# Antibody variants against D,D-heptose 1,7-bisphosphate phosphatase

Target, D,D-heptose 1,7-bisphosphate phosphatase from an unclassified Oleiphilus: MTTPTRKALLLDRDGVINVNHGYVHRQEDCDFVDGIFDLCKEAQRKSYAIIIVTNQSGIARKYYDEATFQSFTHWIESMFSKQGIRVQHTYHCPHHPKFSQPCTCRKPRPGMITKATRDFKLRLAESILVGDSSSDVSVARTAGVGKAVLFKDPNVHSAHRSRIFPELYLEKSKRFYKTRSLSSVTRLL

Starting antibody Fv, numbered sequentially along each chain: VH: QVQLVQSGAEVKKPGASVKVSCRASGYTYTSNFISWVRQAPGQGLEWMGWIHFKYGFTDYSQKLQGRVTMTTDTSTNTVYMELRTLQSDDTAVYYCARKVYIPIGDGGYREEHVWGQGTTVTVSS VL: DVVMTQSPLSLPVTLGQPASISCRSSQSLQEPSGESYLNWFQQGPGQSPRRLIYKASNRDSGVPDRFSGSGSGTDFTLKISRVEAEDVGVYYCMQSYQFPYTFGGGTKVEIK

Structure prediction before any mutation:
Amino acid sequence: MTTPTRKALLLDRDGVINVNHGYVHRQEDCDFVDGIFDLCKEAQRKSYAIIIVTNQSGIARKYYDEATFQSFTHWIESMFSKQGIRVQHTYHCPHHPKFSQPCTCRKPRPGMITKATRDFKLRLAESILVGDSSSDVSVARTAGVGKAVLFKDPNVHSAHRSRIFPELYLEKSKRFYKTRSLSSVTRLL
Amino acid sequence: QVQLVQSGAEVKKPGASVKVSCRASGYTYTSNFISWVRQAPGQGLEWMGWIHFKYGFTDYSQKLQGRVTMTTDTSTNTVYMELRTLQSDDTAVYYCARKVYIPIGDGGYREEHVWGQGTTVTVSS
Amino acid sequence: DVVMTQSPLSLPVTLGQPASISCRSSQSLQEPSGESYLNWFQQGPGQSPRRLIYKASNRDSGVPDRFSGSGSGTDFTLKISRVEAEDVGVYYCMQSYQFPYTFGGGTKVEIK
């Protein structure tokens, strides 16, 4: 029996789900990024699986352990659930080149996305990845994710900015989208 | 600077309910959780719970579970704490408090901790 | 729940002299990083509390350098190097390691 194939919204955590205050691993430090729940609700309505893919080098650096990460992850997933959003799975890489053995899972290496594809039979060419760093764009390209979005939270990178510029645009030379608004990503769904 | 301004003092009878407001003002990059802490006369501080301002997620202390409800009104930038089935030992000053992350440029932050002025609730027959 | 125990309960001090307040937790507040999630608050007479110290030893913004925190794991100390008149009030430790967050019973500092 063939399982249906699925498109996914693949999300970085730090800088996309929660504001990146640096090695966030505790509930009290979790500021949710504006628009993340609305984006995920719309993606889910359009039959995207919601999947988190996150580098967690704080584990290799011994800033927090696996148990702490899992407890915080469970709490985040529970908050998504209270908003009517089912996070299918959270994939993480606990490694760092300086502090642990080499791995294939740390973005921009595609190991987490490769595993998610097998687990959920994903159609990556019809999937979207949203991240806040160049490693997210690179992993989307390497793994064959159809659309990559580089999001820069204006509340973190505050400078005086004109409202004339587009909220979402395609960087044609590198074939990824840029935005300062998560709500604009709904236009790609 | 974030400021937290609470509603005025209240006098209640046993069995009644009280609803205390906490209005946030100021433009800062902040955590969206607001905590409630109370202090009975001559006693120490007691953490009651917290609420996520925008999405209404709550965690309450076990002692108060079932009697306390926290809500938000994002249009007025206000958090409410309601305590039901009041008893005389609920007489206290009720505080709201918030951790605030202040951007210092290029992705860095400092943090501050802001308290409301307190709301005295007196429960007496 | 994590129980926080302060001593002494009352601390009469002489103006200009040092003061020291102890706080002990019923379990470790320390993460693998070495950080301990222990906070100190000050409450002057008739005032709201204010945070002095977070993560055991970091002063909050605007807190005078005569206040210092130390300790890790289960045992913590707040020191005031030279007590000033405005330092009177009640001092509380609080753990923010796990829910529910819990306070110590307080230490009343007063000028004798």

All structures and binding effects described here were computed, not measured.

## Heavy-chain Phe57Tyr + light-chain Ser33Thr + Ser96Pro

In the starting design, the first reference, heavy-chain Phe57 in CDR-H2 lay against target Phe32, Phe37, Met79, Lys82 and Gln83. Light-chain Ser33 and Ser96 made backbone hydrogen bonds to target Lys62 and Arg26, respectively.

The variant was predicted to be a far poorer binder than the reference. It could not be placed reliably on the target. A hydroxyl in a largely nonpolar patch or a proline constraining CDR-L3 could have been responsible.

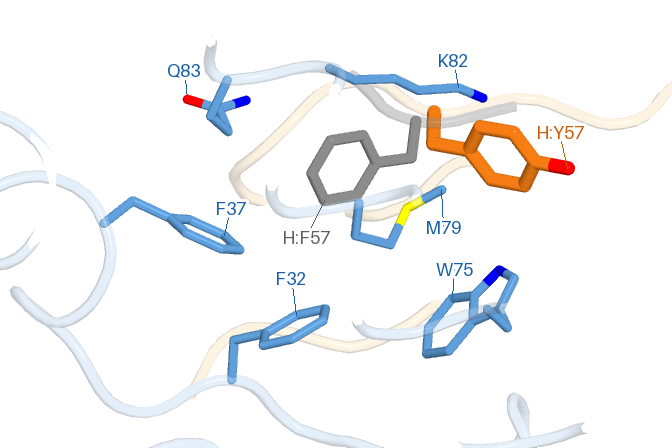
Heavy-chain Phe57Tyr near target Phe32, Phe37 and Met79, with the old side chain gray, the new one orange and target residues blue. Here and below, any dashes link polar atoms that lie close in one sampled model; the text counts only contacts that most of the models share.

## Heavy-chain Tyr55Phe + light-chain Tyr37Ile

Heavy-chain Tyr55 touched target Phe37, and light-chain Tyr37 rested on target Arg26.

The computed result was a large loss in binding relative to the reference. Phe55 reached target Phe32, Phe37 and Gln83, but Ile37 made no lasting contact. Removing the ring beside the arginine probably cost more than a new salt bridge from light-chain Glu31 to that residue repaid.

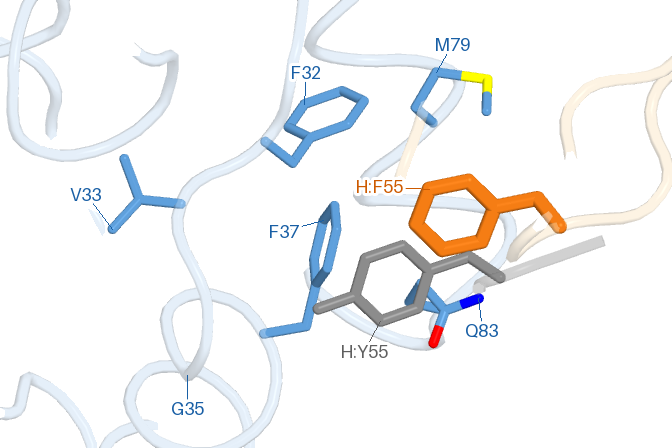
Heavy-chain Tyr55Phe near target Phe32, Phe37 and Gln83.

## Heavy-chain Phe57Trp + Tyr101Ser

Heavy-chain Phe57 occupied the patch around target Phe37 and Met79. Tyr101, in CDR-H3, packed against target His21 and hydrogen-bonded to Asp29.

Predicted affinity was much lower than that of the reference. No dependable binding geometry emerged to show whether the larger ring or the shortened side chain was at fault.

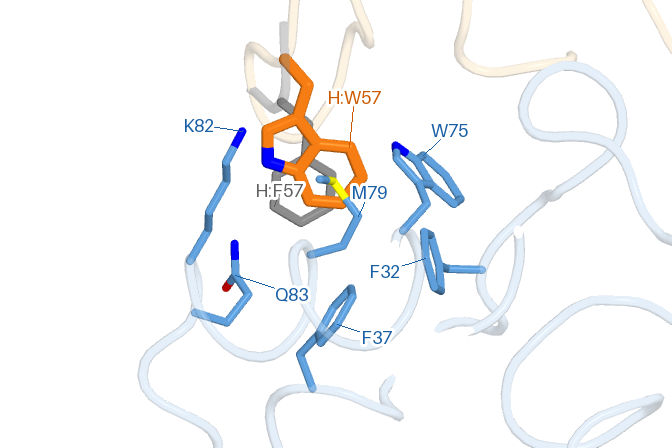
Heavy-chain Phe57Trp near target Phe32, Phe37 and Met79.

## Heavy-chain Tyr29Ser + Phe33Arg + His52Phe

Heavy-chain Tyr29 contacted target His21, Asn155 and Val156, while Phe33 touched target Trp75 and His52 touched target Phe32.

Modelled binding rose, and this variant became the reference. Ser29 kept only the Asn155 contact. Arg33 hydrogen-bonded to the backbone of target Gln27 and lay against Glu28, while Phe52 met both target Phe32 and Trp75. A cation by the acidic stretch and a nonpolar ring by the aromatic residues plausibly suited both surfaces, although neither was tested alone.

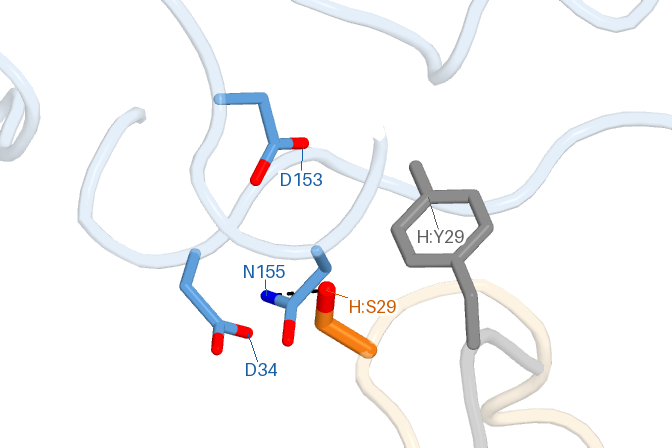
Heavy-chain Tyr29Ser near target Asp34 and Asn155, with the old binder laid onto the new pose.

## Heavy-chain Tyr101Thr + Tyr109Pro + light-chain Glu31Asn

Both heavy-chain tyrosines packed against target His21, and Tyr101 also bonded to Asp29. Light-chain Glu31 hydrogen-bonded to target His25.

The antibody carrying these substitutions fell far short of the reference in predicted binding. Thr101 and Asn31 only grazed their histidines, Pro109 lost contact, and the salt bridge from heavy-chain Lys99 to target Glu28 disappeared. The shorter side chains apparently left this region poorly supported.

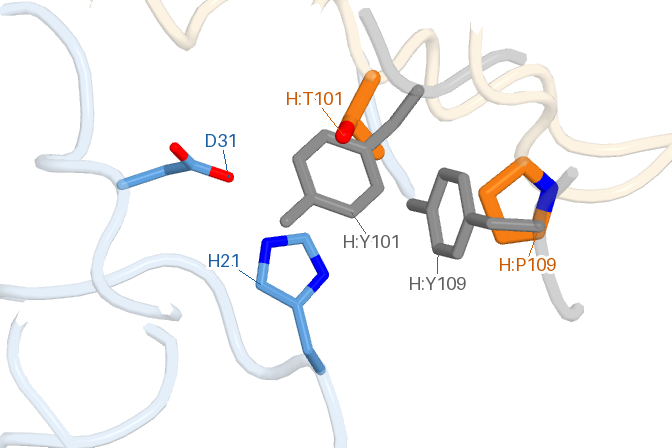
Heavy-chain Tyr101Thr + Tyr109Pro near target His21 and Asp31, with the old binder laid onto the new pose.

## Heavy-chain Arg33Glu + light-chain Tyr37Asp

Heavy-chain Arg33 engaged target Gln27 and Glu28, and light-chain Tyr37 lay against target Arg26.

This pair was expected to bind far more weakly than the reference. Its position on the target was uncertain. Repulsion near target Glu28 and Asp29, loss of the tyrosine ring, or both could explain the decline.

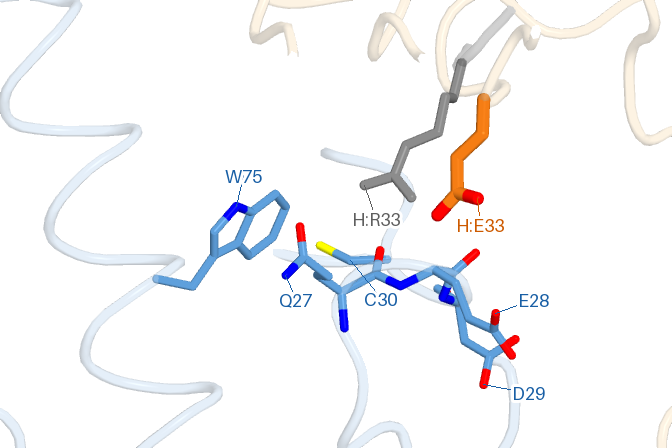
Heavy-chain Arg33Glu near target Gln27, Glu28 and Asp29, with the variant laid onto the earlier design's pose.

## Heavy-chain Thr30Ser + Phe57Trp

Heavy-chain Thr30 touched target Asn155, and Phe57 still covered the patch around target Met79.

The calculation indicated parity in binding, so the reference was retained. Ser30 lost its contact, but Trp57 kept all the partners of phenylalanine. The patch evidently had room for tryptophan, which cast suspicion on Tyr101Ser in the earlier pairing, albeit in a different background.

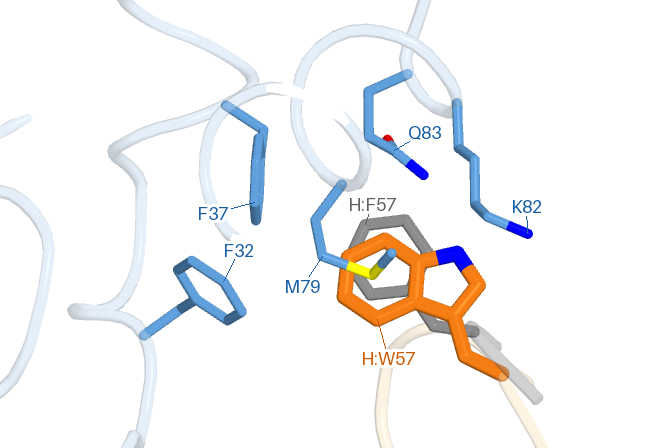
Heavy-chain Phe57Trp beside target Phe32, Phe37, Met79, Lys82 and Gln83.

## Heavy-chain Tyr27Thr + Tyr101Gly

Heavy-chain Tyr27 had no steady partner on the target, whereas Tyr101 contacted target His21 and Asp29.

The variant's predicted affinity was lower than the reference's. Neither new residue held the target. Losing the ring and hydroxyl at 101 was the simplest explanation, though an indirect effect through CDR-H1 remained possible.

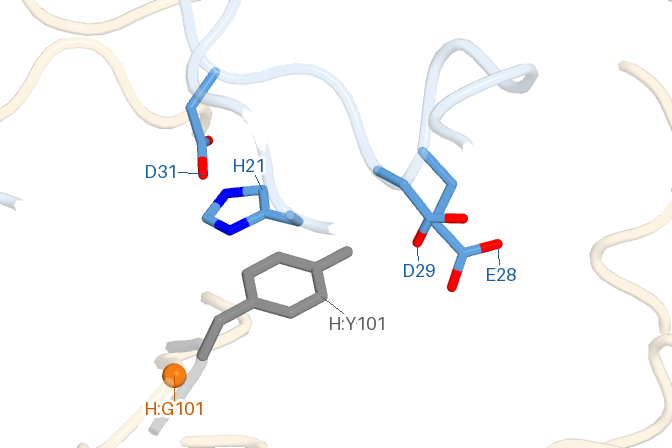
Heavy-chain Tyr101Gly near target His21 and Asp29.

## Heavy-chain Phe52Trp + Tyr55Ser

Heavy-chain Phe52 packed against target Phe32 and Trp75. Tyr55 touched target Phe32 and Phe37 and hydrogen-bonded to the Gly35 backbone.

Computed binding went down against the reference. Trp52 kept its partners and added a hydrogen bond to the backbone of target Cys30, but Ser55 retained only Phe37. Reduced aromatic packing at 55 may have outweighed the new bond.

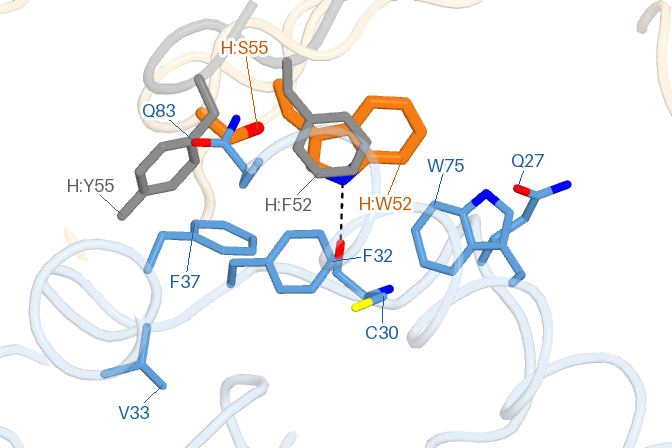
Heavy-chain Phe52Trp + Tyr55Ser near target Cys30, Phe32, Phe37 and Trp75.

## Heavy-chain Ser31Ala + Thr58Ala

Heavy-chain Ser31 and Thr58 only brushed target Asp31 and Lys82, respectively.

This variant underperformed the reference in modelled binding. Ala31 still brushed the aspartate, and Ala58 lost contact. Such small contact changes did not explain the result.

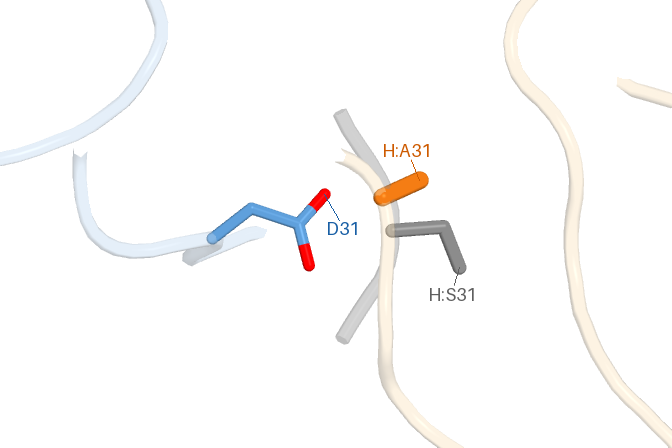
Heavy-chain Ser31Ala beside target Asp31.

## Heavy-chain Ser29Tyr + Gly105Pro

Heavy-chain Ser29 touched target Asn155, while Gly105 had no persistent target contact.

The variant was predicted to bind on a par with the reference, which stayed in place. Tyr29 reached target Val19, Asn155 and Val156, and Pro105 remained uninvolved. Since restoring tyrosine cost nothing evident, the earlier gain more likely came from Phe33Arg, His52Phe or both.

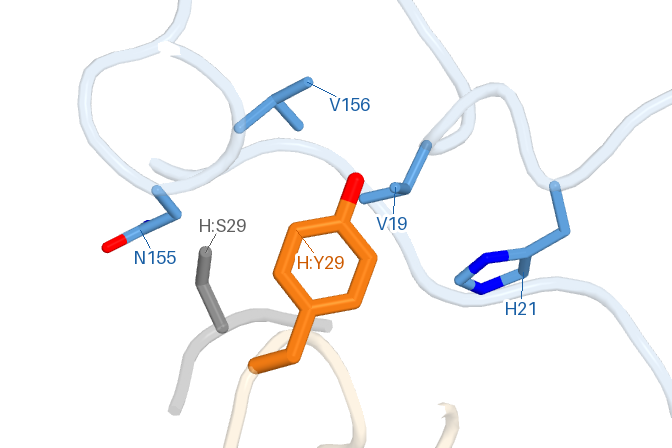
Heavy-chain Ser29Tyr near target Val19, Asn155 and Val156, with the old binder laid onto the new pose.

## Light-chain Phe99Asn + Tyr101Glu

In CDR-L3, Phe99 lightly touched target Gln27, and Tyr101 hydrogen-bonded to target Glu28.

The computed outcome was roughly unchanged binding, and the reference was kept. Asn99 lost contact, Glu101 sat near the like-charged Glu28, and heavy-chain Arg33 lost its bond to target Gln27. The contacts did not explain this tolerance.

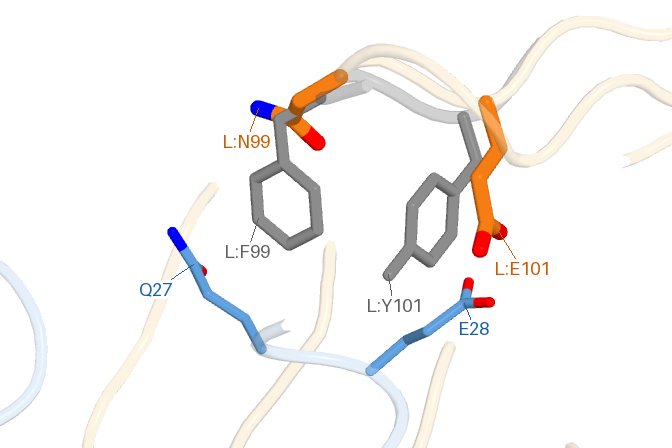
Light-chain Tyr101Glu + Phe99Asn near target Gln27 and Glu28.

## Light-chain Pro32Ile + Tyr101Arg

Light-chain Pro32, in CDR-L1, rested on target Asp65, and Tyr101 bonded to target Glu28.

Predicted affinity was higher, making this variant the new reference. Ile32 contacted both target Tyr64 and Asp65, and Arg101 formed a salt bridge with Glu28. Either could have helped, but the earlier tolerance of glutamate at 101 cautioned against crediting charge alone.

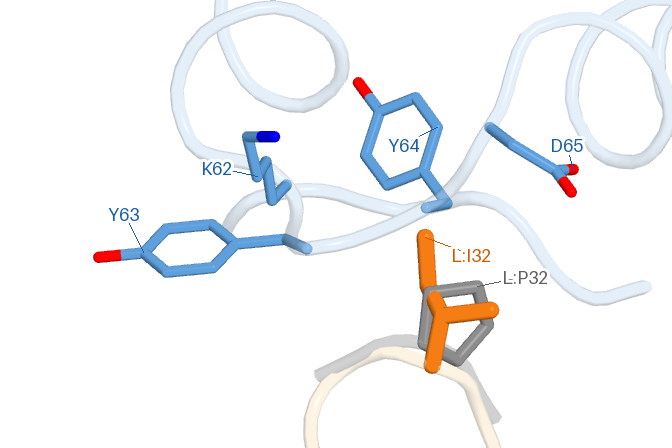
Light-chain Pro32Ile near target Tyr64 and Asp65.

## Heavy-chain Tyr55Phe + Tyr109Lys

Heavy-chain Tyr55 packed against target Phe32 and Phe37 and bonded to the backbone of Val33 and Gly35. Tyr109 touched target His21.

Modelled binding stayed about level, leaving the reference unchanged. Phe55 kept the aromatic contacts without the hydrogen bonds, and Lys109 skimmed target Val19, Asn20 and His21. The ring at 55 thus seemed more important than its hydroxyl, further implicating light-chain Tyr37Ile in the earlier loss.

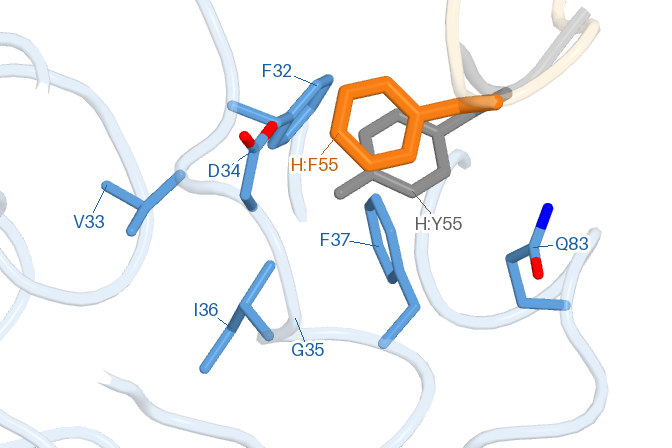
Heavy-chain Tyr55Phe near target Phe32, Val33, Gly35 and Phe37.

## Heavy-chain Tyr101Gly + light-chain Ser33Asp

Heavy-chain Tyr101 engaged target His21 and Asp29, while light-chain Ser33 touched target Tyr63.

The variant trailed the reference by a wide margin in predicted binding. Gly101 made no stable contact, Asp33 bonded instead to target His25, and several CDR-H1 contacts vanished. Losing the tyrosine probably contributed again, perhaps compounded by the aspartate.

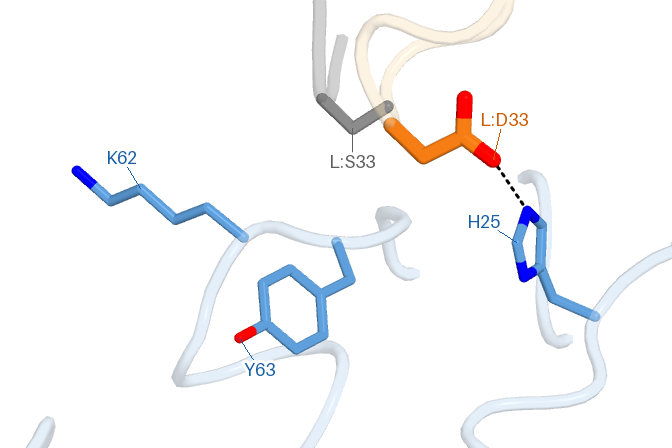
Light-chain Ser33Asp near target His25, Lys62 and Tyr63.

## Heavy-chain Thr28Ser + Asn32Tyr

Heavy-chain Thr28 had no steady target contact. Asn32 packed against target Asp31 and made hydrogen bonds to it and to the backbone of target Phe32.

This variant was predicted to be a better binder and became the reference. Ser28 and Tyr32 only grazed target Asn155 and Asp31, respectively, but heavy-chain Ser31 gained a backbone-to-backbone hydrogen bond with target Phe32. CDR-H1 may have settled more favorably, since the new side-chain contacts explained little.

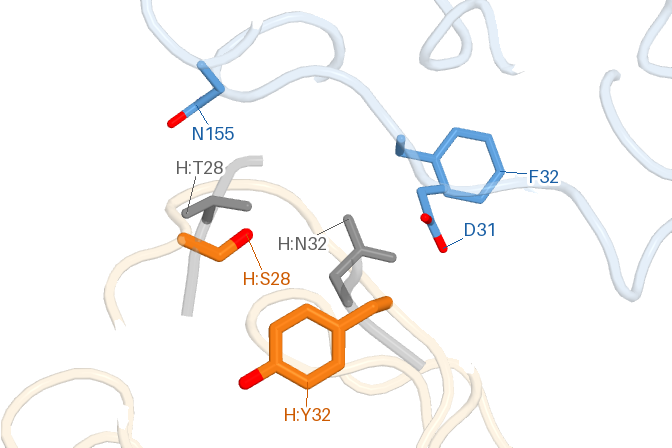
Heavy-chain Asn32Tyr + Thr28Ser near target Asp31, Phe32 and Asn155.

## The final design

The best design carried heavy-chain Thr28Ser + Tyr29Ser + Asn32Tyr + Phe33Arg + His52Phe and light-chain Pro32Ile + Tyr101Arg. It had a confidently modelled interface and was predicted to bind far better than the starting antibody.

Final sequence: VH: QVQLVQSGAEVKKPGASVKVSCRASGYSSTSYRISWVRQAPGQGLEWMGWIFFKYGFTDYSQKLQGRVTMTTDTSTNTVYMELRTLQSDDTAVYYCARKVYIPIGDGGYREEHVWGQGTTVTVSS VL: DVVMTQSPLSLPVTLGQPASISCRSSQSLQEISGESYLNWFQQGPGQSPRRLIYKASNRDSGVPDRFSGSGSGTDFTLKISRVEAEDVGVYYCMQSYQFPRTFGGGTKVEIK

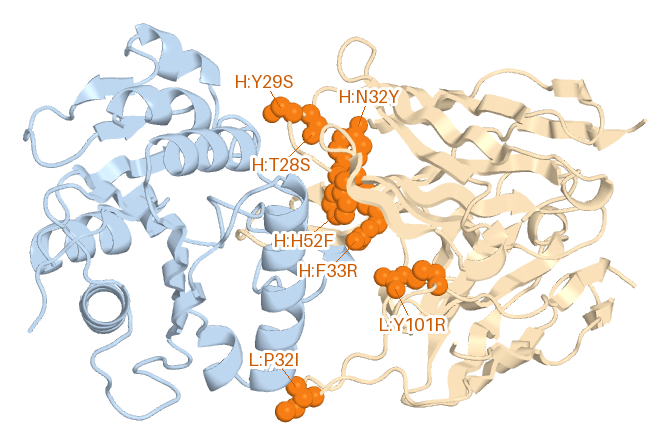
The final complex, with the target pale blue, the binder pale orange and side chains that differ from the start as orange spheres.

## What the target wants from a binder

The predictions favored aromatic side chains at heavy-chain 52, 55 and 57, covering target Phe32, Phe37, Trp75 and Met79. Tyrosine or phenylalanine served at 55, and phenylalanine or tryptophan at 57.

Around target Glu28 and Asp29, the favored design placed cations at heavy-chain 33 and 99 and light-chain 101, although the last position also tolerated an acid. Heavy-chain Lys54 paired with target Asp34, and light-chain Ile32 packed against target Tyr64 and Asp65.

The predictions also favored keeping heavy-chain Tyr101 against target His21 and Asp29, and light-chain Tyr37 against target Arg26. Every variant that replaced either fared worse. Serine at heavy-chain 55, glutamate at heavy-chain 33 and proline at light-chain 96 also appeared best avoided. Because substitutions always came in combination, these preferences remained inferences.